The starting design is a 66-residue helical minibinder against a DUF4406 domain-containing protein from Flavobacterium. Its second and third helices, and the loop between them, lie against a largely helical face of the target.

Target: MAKRKIYIAGKITGLTQNEVQLKFSNAEFELEKIGFNVVNPVKVVNDWQTTWDEAMKKCLRALKECDAIILLPCWVDSKGAKFERLFAEAFDIPIFYYTNKALYVLESLTQKNS

Starting design: DEELDEELVDRFRRSVAGDPNSEEAVRKFRRMARLLREMGFDDEFVREILEDLMERFVREIARRRQ

Predicted complex (target, then binder):
């Protein structure tokens, strides 16, 4: 069975590069450990100098191909992450909020004994 | 451009006509068009996303009927 793809959404604009890297890399590591193919928007853009519009287009093109989106707690303070959540709703992409409970649920969905 | 969006909405409505979920599907489609415009995306990107959304819904309807 092909690995499911999960998109990480959260605040990037207005945070330091270290803060963004730490938050997204920690989430990416945990999701990969439980069996997902992770789409990390920091890596998708690959250039912090790009315009917000161009970065957002790249991210939305990647998100629409994902099997799920997971929202980091900081998402409530991010115009981009809020939009990605609504985008996922329209594309019928399952939405998760980054908590230990959500990670437990996601891990059970990737178990091979289904 | 609202004229472009309404043309796509009308085409989508016809494509999903008769499906039990067609009203919800059309609402989601209109919502996406509005949201993309509110974010300031150009006509080319708006069309790209909306046409992809339409194809996905049409494929899902076809899959359910098999």
């Amino acid at each position: 069975m092909a690995k499911r793809k999960i998109y990480i959404a959260g605040k990037i604009t207005g945070l330091t590069q270290n803060e963004v890297q730490l938050k997204f890399s920690n989430a990416e590591f945990e999701l990969e450990k439980i069996g997902f193919n992770v789409v990390n928007p920091v890596k998708v853009v690959n250039d912090w100098q790009t315009t917000w519009d161009e970065a957002m287009k790249k991210c939305l093109r990647a998100l629409k191909e994902c099997d799920a989106i997971i929202l980091l707690p900081c998402w409530v303070d991010s115009k981009g992450a809020k939009f990605e959540r609504l985008f996922a709703e329209a594309f019928d992409i399952p939405i998760f909020y980054y908590t230990n409970k959500a990670l437990y649920v996601l891990e059970s969905l990737t178990q091979k004994n289904s | 451009d609202e004229e472009l969006d309404e043309e796509l909405v009308d085409r989508f409505r016809r494509s999903v006509a008769g499906d039990p979920n067609s009203e919800e599907a059309v609402r989601k489609f209109r919502r996406m068009a509005r949201l993309l415009r509110e974010m300031g995306f150009d006509d080319e990107f708006v069309r790209e996303i909306l046409e992809d959304l339409m194809e996905r819904f049409v494929r899902e309807i076809a899959r359910r009927r098999q």

The binder's Phe41 and Phe45 cover the area around the target's Leu60, while its Met32, Leu35, Leu36, Ile49 and Leu53 meet an aromatic patch formed by the target's Phe83, Phe87 and Phe91. Salt bridges line the edges. All structures and changes in binding described here are computed predictions, not measurements. Replacements are always in the binder.

## Variant 1

Q: Phenylalanine 41 goes to leucine, phenylalanine 45 to tyrosine and leucine 53 to tyrosine. Both rings pack against the target's Lys57 and Leu60, and Leu53 against its Phe91. What happens?

A: This is a far poorer predicted binder than the start, with no reliable placement on the target. Three nonpolar contacts change together, so none can be singled out.

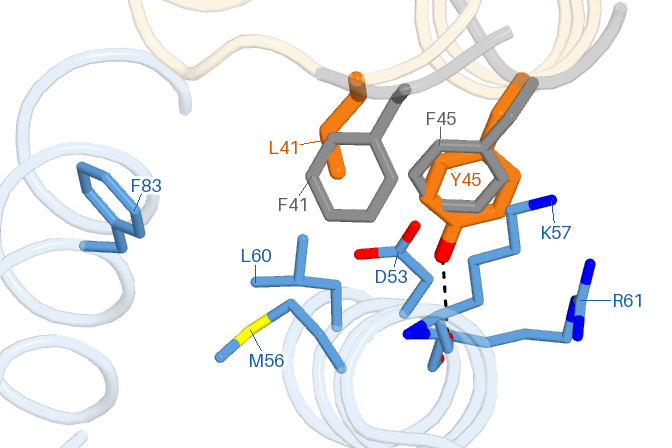
Phenylalanine 41 to leucine and phenylalanine 45 to tyrosine near the target's Met56, Lys57 and Leu60, with old side chains gray, new ones orange and target residues blue. Throughout, dashed lines are the polar contacts of just the one model drawn; the description keeps to bonds found in a majority of the models.

## Variant 2

Q: What follows from methionine 32 to isoleucine, leucine 36 to phenylalanine and aspartate 42 to glutamate? The originals contact the target's Phe87 and Phe91, its Phe83, and its Lys57, respectively.

A: The starting design remains the better predicted binder. Phe36 adds the target's Phe87, but Ile32 reaches only its Ala90. Glu42 keeps the salt bridge while nearing the target's Glu54, so repulsion may compound the lost aromatic packing.

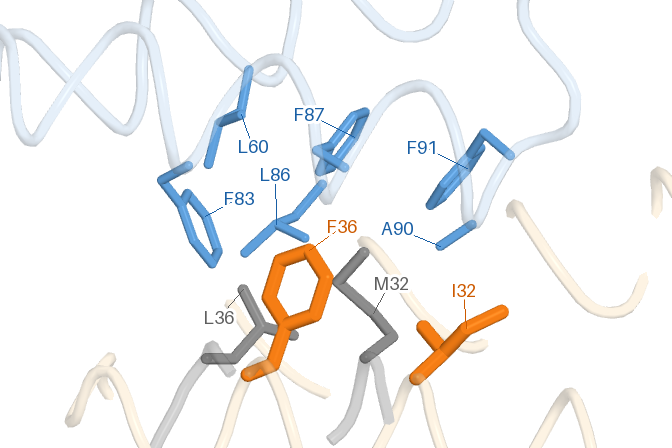
Methionine 32 to isoleucine and leucine 36 to phenylalanine beside the target's Phe83, Phe87, Ala90 and Phe91.

## Variant 3

Q: Arg31 pairs with the target's Glu89, Met32 lies on its Phe87 and Phe91, and Met39 on its Trp52, Lys79 and Phe83. How do arginine 31 to tyrosine, methionine 32 to arginine and methionine 39 to glycine fare?

A: They give a better predicted binder, now the best design so far. Arg32 packs on the target's Ala90 and Phe91, hydrogen-bonds to the Ala90 backbone and forms a salt bridge with its Asp92. Tyr31 also meets Ala90, Gly39 gives up most contact, and Leu36 shifts from the target's Phe83 to Phe87. Arginine's long stem and charged tip plausibly suit this edge of the patch, though its contribution is not isolated.

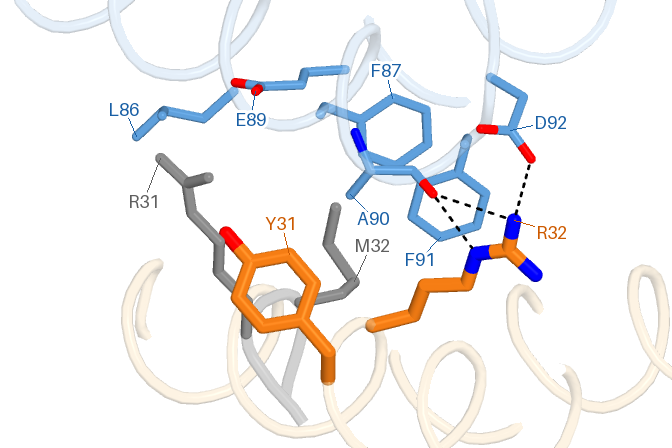
Methionine 32 to arginine and arginine 31 to tyrosine near the target's Glu89, Ala90, Phe91 and Asp92.

## Variant 4

Q: The new best takes lysine 28 to glycine, leucine 36 to lysine and phenylalanine 45 to isoleucine. These touch the target's Asp92, its Phe87, and its Lys57, Leu60 and Arg61, respectively. What is the outcome?

A: The variant is a much poorer predicted binder and cannot be placed confidently. Putting a charge into the aromatic patch is one likely cost.

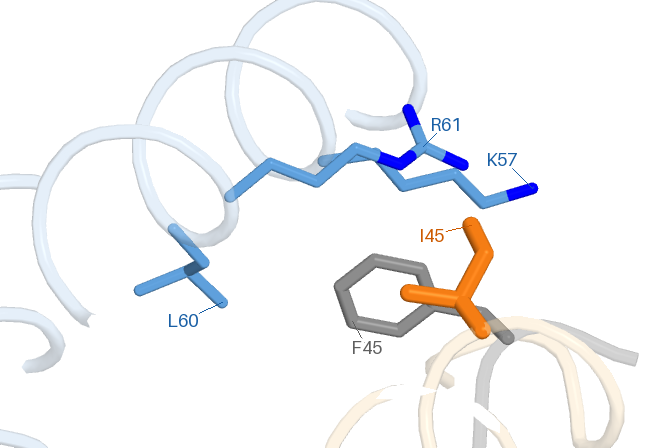
Phenylalanine 45 to isoleucine, laid onto the earlier pose, by the target's Lys57, Leu60 and Arg61.

## Variant 5

Q: What about leucine 36 to glutamate, phenylalanine 41 to tyrosine and leucine 53 to valine? Leu36 rests on the target's Phe87, Phe41 spans its Met56, Lys57, Leu60 and Phe83, and Leu53 grazes its Phe91.

A: A far poorer predicted binder results, without a dependable pose. Position 36 may tolerate neither charge, although the other replacements could also be responsible.

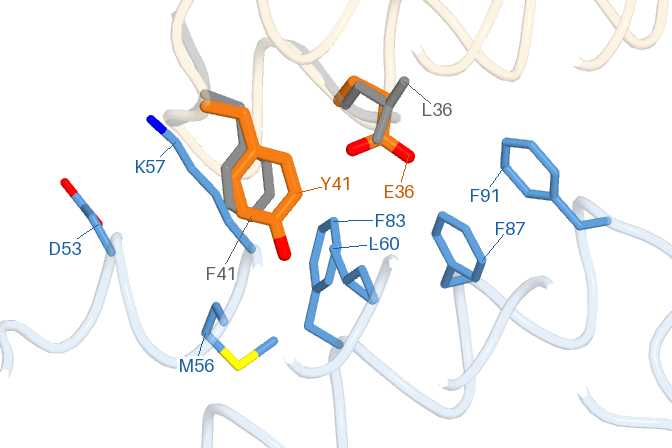
Phenylalanine 41 to tyrosine and leucine 36 to glutamate, laid onto the earlier pose, near the target's Leu60, Phe83 and Phe87.

## Variant 6

Q: Leu35 packs against the target's Phe83 and Leu86, Glu48 pairs with its Arg61, and Leu53 brushes its Phe91. What do leucine 35 to proline, glutamate 48 to isoleucine and leucine 53 to aspartate do?

A: They make a much poorer predicted binder. Asp53 gains a salt bridge to the target's Lys64, but Ile48 loses the one to Arg61, and Pro35 touches only the target's Ala90. Proline probably also strains the second helix.

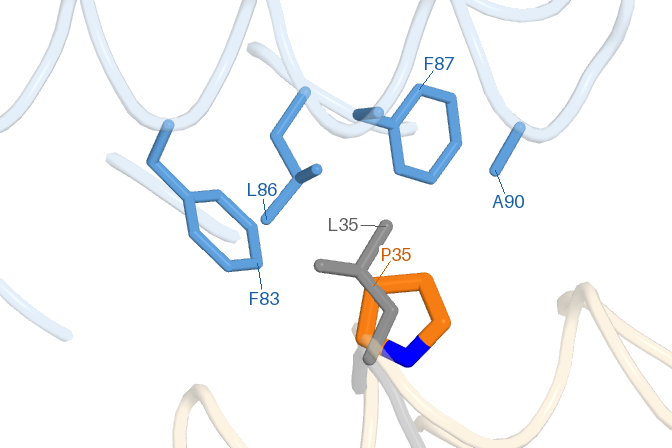
Leucine 35 to proline near the target's Phe83, Leu86 and Ala90.

## Variant 7

Q: Consider arginine 32 to histidine, leucine 36 to serine and aspartate 52 to phenylalanine. Arg32 engages the target's Ala90, Phe91 and Asp92, Leu36 its Phe87, and Asp52 its Lys64. How does this compare?

A: It is a far poorer predicted binder, and its position is uncertain. The replacements likely remove two salt bridges along with nonpolar packing.

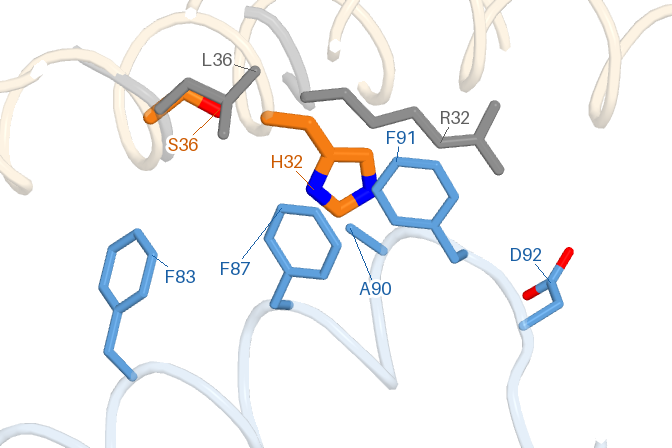
Arginine 32 to histidine and leucine 36 to serine near the target's Phe87, Ala90 and Asp92.

## Variant 8

Q: Phe41 and Phe45 share the target's Lys57 and Leu60, and Ile49 meets its Lys64 and Phe91. What comes of phenylalanine 41 to leucine, phenylalanine 45 to asparagine and isoleucine 49 to tyrosine?

A: The best design so far stays a much better predicted binder. No trustworthy pose emerges, perhaps because losing both rings leaves the target's Leu60 poorly covered.

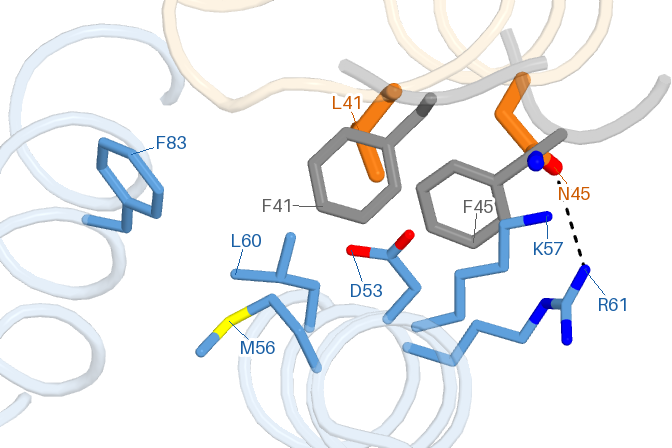
Phenylalanine 41 to leucine and phenylalanine 45 to asparagine around the target's Lys57, Leu60 and Arg61.

## Variant 9

Q: How do arginine 32 to phenylalanine, leucine 35 to valine and phenylalanine 41 to methionine perform? Arg32 bonds to the target's Ala90 and Asp92, Leu35 contacts its Phe83 and Leu86, and Phe41 spans its Met56, Lys57, Leu60 and Phe83.

A: The variant is a poorer predicted binder. Val35 keeps its partners, but Met41 loses Lys57 and Leu60. Phe32 packs on the target's Phe87, Ala90 and Phe91, yet cannot supply arginine's polar bonds, which may matter more here.

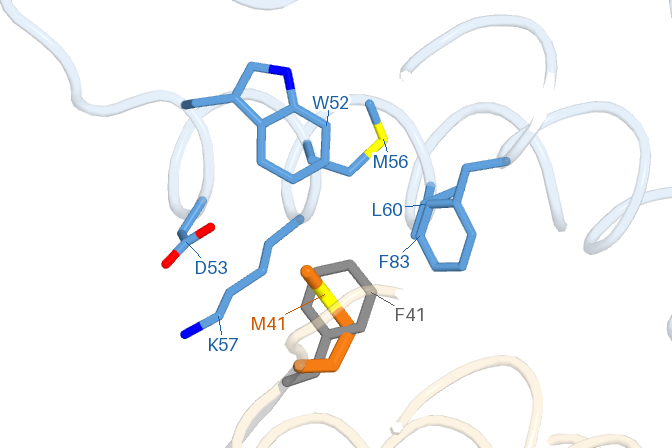
Phenylalanine 41 to methionine by the target's Met56, Lys57, Leu60 and Phe83.

## Variant 10

Q: Asp5 and Ser22 have no steady target contact, while Arg56 pairs with the target's Glu65 close to its positive Lys64. What follows from aspartate 5 to glutamate, serine 22 to proline and arginine 56 to histidine?

A: This is a better predicted binder and becomes the best design so far. His56 packs against the target's Phe91 and Asp92, hydrogen-bonding to the former's backbone and to the latter. The binder's Leu36 gains the target's Ala90 and Phe91, though Lys28 loses its salt bridge and Tyr31 its packing. Histidine's fit and relief of charge repulsion are plausible causes, but Glu5 and Pro22, still without contacts, could help through the fold.

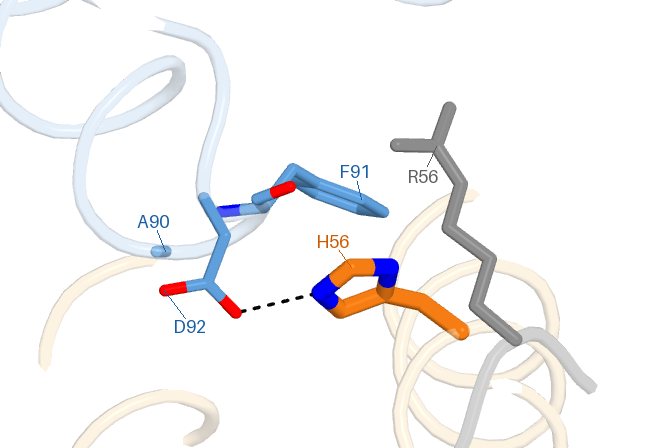
Arginine 56 to histidine, with the old binder laid onto the new pose, beside the target's Ala90, Phe91 and Asp92.

## Variant 11

Q: That design takes glutamate 38 to alanine, phenylalanine 41 to leucine and glutamate 60 to glutamine. Only Phe41 has steady contacts, with the target's Met56, Lys57, Leu60 and Phe83. What happens?

A: It is about as good a predicted binder and is not carried forward. Leu41 touches only the target's Asp53 and Met56, while Gln60 hydrogen-bonds to its Asp92. The effects may offset each other, so the ring at 41 is not indispensable.

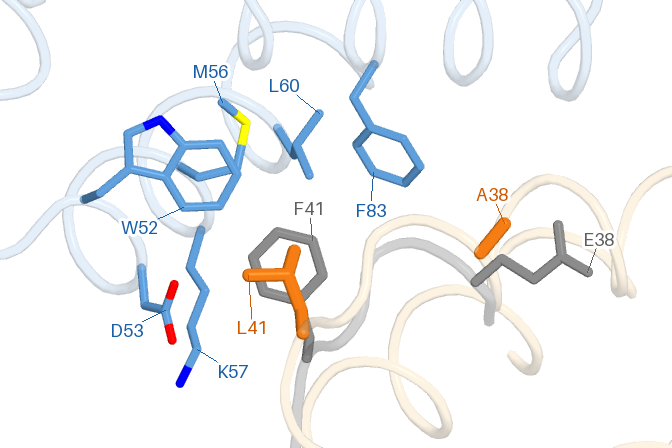
Phenylalanine 41 to leucine and glutamate 38 to alanine near the target's Asp53, Met56 and Leu60.

## Variant 12

Q: Arg32 bonds to the target's Ala90 and Asp92, Ile49 lies on its Phe87, and Asp52 on its Lys64 and Phe91. What do arginine 32 to lysine, isoleucine 49 to lysine and aspartate 52 to tyrosine yield?

A: They yield a far poorer predicted binder with no convincing placement. Lys49 would bring charge to the aromatic patch, and Lys32 may not reproduce arginine's bonding geometry.

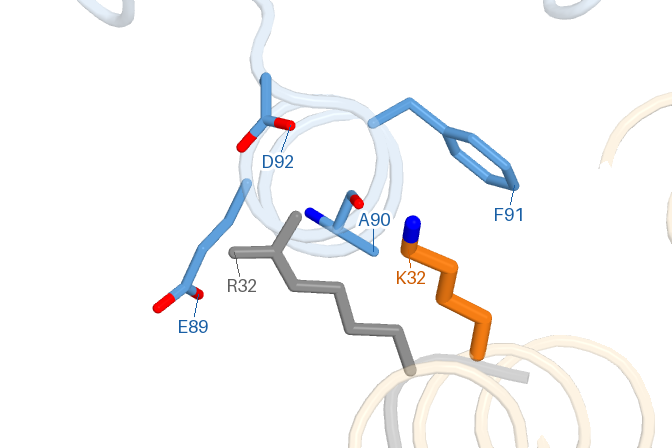
Arginine 32 to lysine beside the target's Ala90, Phe91 and Asp92.

## Variant 13

Q: What about arginine 32 to glycine, leucine 35 to phenylalanine and glutamate 60 to lysine? Arg32 holds the target's Ala90 and Asp92, Leu35 skims its Phe83, and Glu60 has no steady partner.

A: The result is a much poorer predicted binder. Phe35 packs on the target's Phe83, Leu86 and Phe87, and Lys60 finds no partner. Gly32 loses both polar bonds and may loosen the helix, apparently outweighing the added packing.

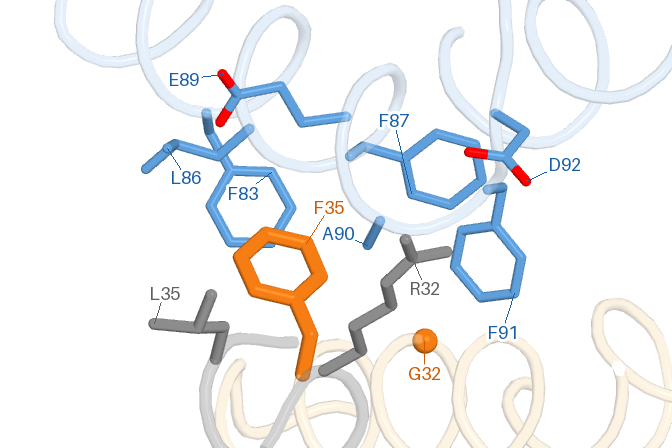
Leucine 35 to phenylalanine and arginine 32 to glycine along the target's Phe83, Phe87, Ala90 and Asp92.

## Variant 14

Q: Asp52 touches the target's Lys64 and Phe91, His56 bonds to its Phe91 and Asp92, and Glu60 is free. How do aspartate 52 to tyrosine, histidine 56 to lysine and glutamate 60 to tyrosine fare?

A: Together they give a far poorer predicted binder. Tyr52 lies on the target's Lys64 and Glu65, Lys56 merely grazes Lys64, and Tyr60 stays free. Losing histidine's hydrogen bonds probably contributes.

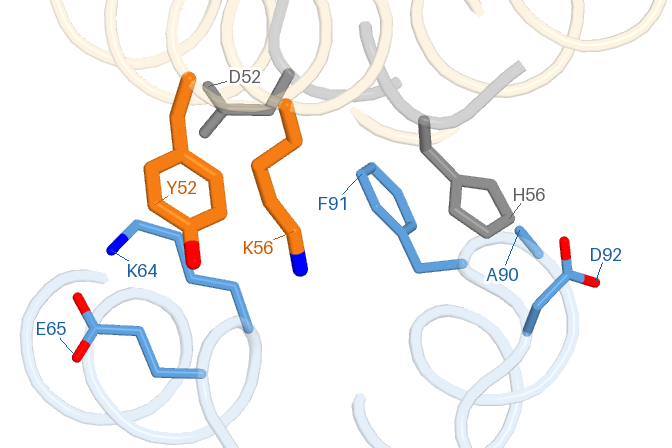
Aspartate 52 to tyrosine and histidine 56 to lysine near the target's Lys64, Glu65, Phe91 and Asp92.

## Variant 15

Q: Alanine 33 goes to methionine, glutamate 38 to alanine and glutamate 60 to glutamine. None has a steady target contact. What is the effect?

A: The variant is a poorer predicted binder. The new side chains also lack partners, and Gln60 does not repeat its hydrogen bond from variant 11. The binder's Leu36 and Ile49 lose packing as other contacts return, but the cause is unclear.

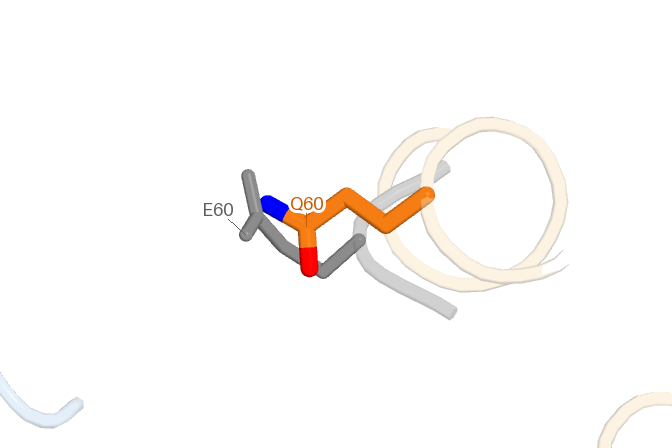
Glutamate 60 to glutamine, with the old binder laid onto the new pose and no target residue close enough to draw.

## Variant 16

Q: Phe41 covers the target's Leu60 and nearby residues, Asp52 meets its Lys64 and Phe91, and Phe57 brushes its Ala90. What comes of phenylalanine 41 to tryptophan, aspartate 52 to proline and phenylalanine 57 to tyrosine?

A: A much poorer predicted binder emerges, with an unreliable pose. Proline likely disrupts the third helix, and tryptophan may be too bulky.

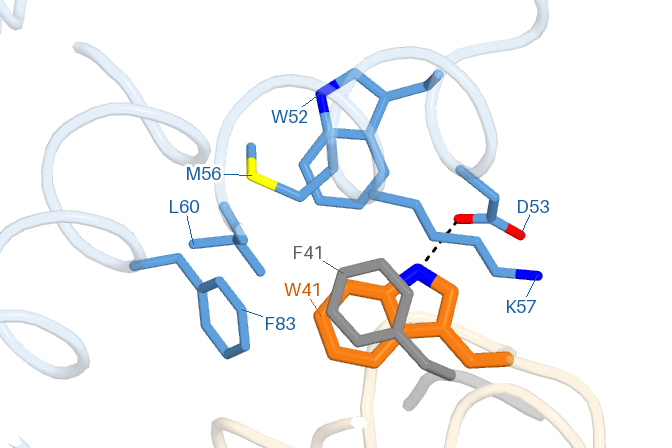
Phenylalanine 41 to tryptophan by the target's Met56, Lys57, Leu60 and Phe83.

## Variant 17

Q: Consider leucine 36 to lysine, aspartate 52 to asparagine and histidine 56 to glutamate. All three originals touch the target's Phe91, with Leu36 also on its Phe87 and Ala90, and His56 on its Asp92. What results?

A: This is a far poorer predicted binder that cannot be docked with confidence. Lys36 would again put charge in the patch, and Glu56 could repel the target's Asp92.

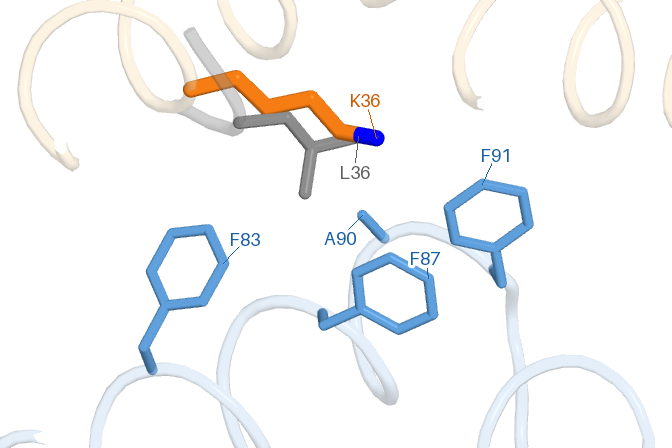
Leucine 36 to lysine, laid onto the earlier pose, near the target's Phe87, Ala90 and Phe91.

## Variant 18

Q: Asp52, Leu53 and His56 surround the target's Phe91. How do aspartate 52 to leucine, leucine 53 to tryptophan and histidine 56 to methionine compare?

A: They make a much poorer predicted binder, with no credible pose. Methionine cannot match histidine's hydrogen bonds, and tryptophan may crowd the site.

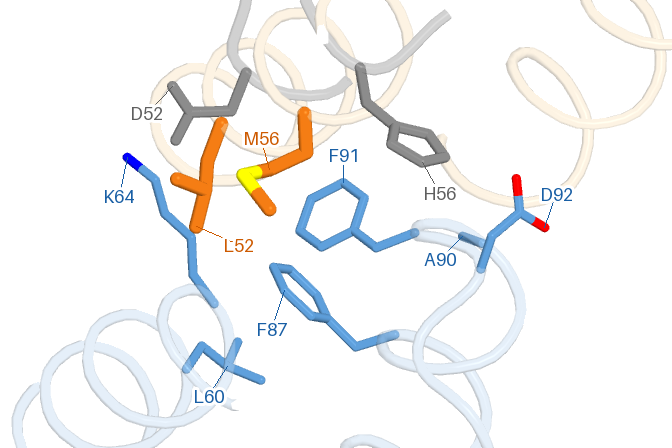
Histidine 56 to methionine and aspartate 52 to leucine near the target's Lys64, Phe91 and Asp92.

## Variant 19

Q: Glu48 pairs with the target's Arg61, Leu53 rests on its Phe91, and Glu60 is free. What follows from glutamate 48 to glutamine, leucine 53 to phenylalanine and glutamate 60 to arginine?

A: The variant is a far poorer predicted binder. Gln48 trades the salt bridge for a hydrogen bond, Phe53 keeps the target's Phe91, and Arg60 has no partner. The binder's Leu36 and Asp52 lose Phe91, perhaps displaced by the larger ring, though these shifts hardly explain so large a drop.

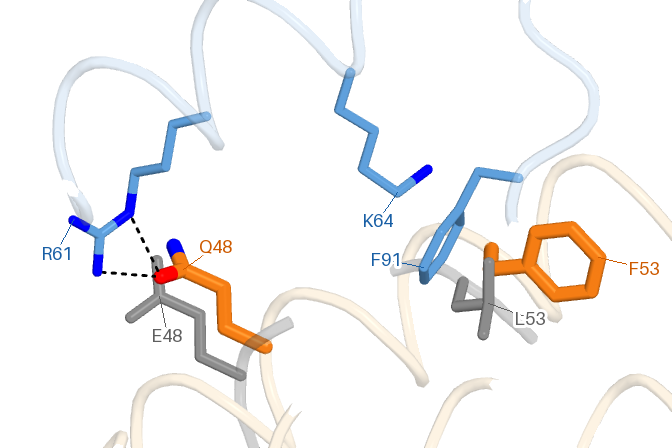
Leucine 53 to phenylalanine and glutamate 48 to glutamine, with the old binder laid onto the new pose, near the target's Arg61, Lys64 and Phe91.

## What the target wants

The overall best is variant 10, a far better predicted binder than the start, with a confidently modelled interface. It carries aspartate 5 to glutamate, serine 22 to proline, arginine 31 to tyrosine, methionine 32 to arginine, methionine 39 to glycine and arginine 56 to histidine.

Final design: DEELEEELVDRFRRSVAGDPNPEEAVRKFRYRARLLREGGFDDEFVREILEDLMEHFVREIARRRQ

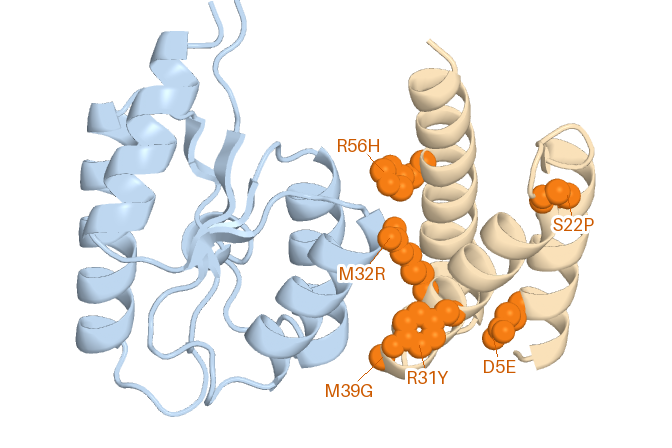
The final complex, with the target pale blue, the binder pale orange and side chains that differ from the start as orange spheres.

The predictions favor medium-sized nonpolar side chains, the binder's Leu36, Ile49 and Leu53, on the target's Phe87 and Phe91, with a compact Asp52 beside its Lys64. At the edge of this patch they favor Arg32 and His56, which combine packing with bonds to the target's backbone and Asp92. Phe41 and Phe45 cover the target's Leu60, although leucine at 41 is tolerated in one combination. Acidic Asp42 and Glu48 complement the target's Lys57 and Arg61.

The predictions disfavor charge at binder positions 36 and 49, proline within the contacting helices at 35 or 52, larger rings at 53, and giving up the polar bonds at 32, 48 or 56. Because every variant combines replacements, these preferences are inferences from patterns.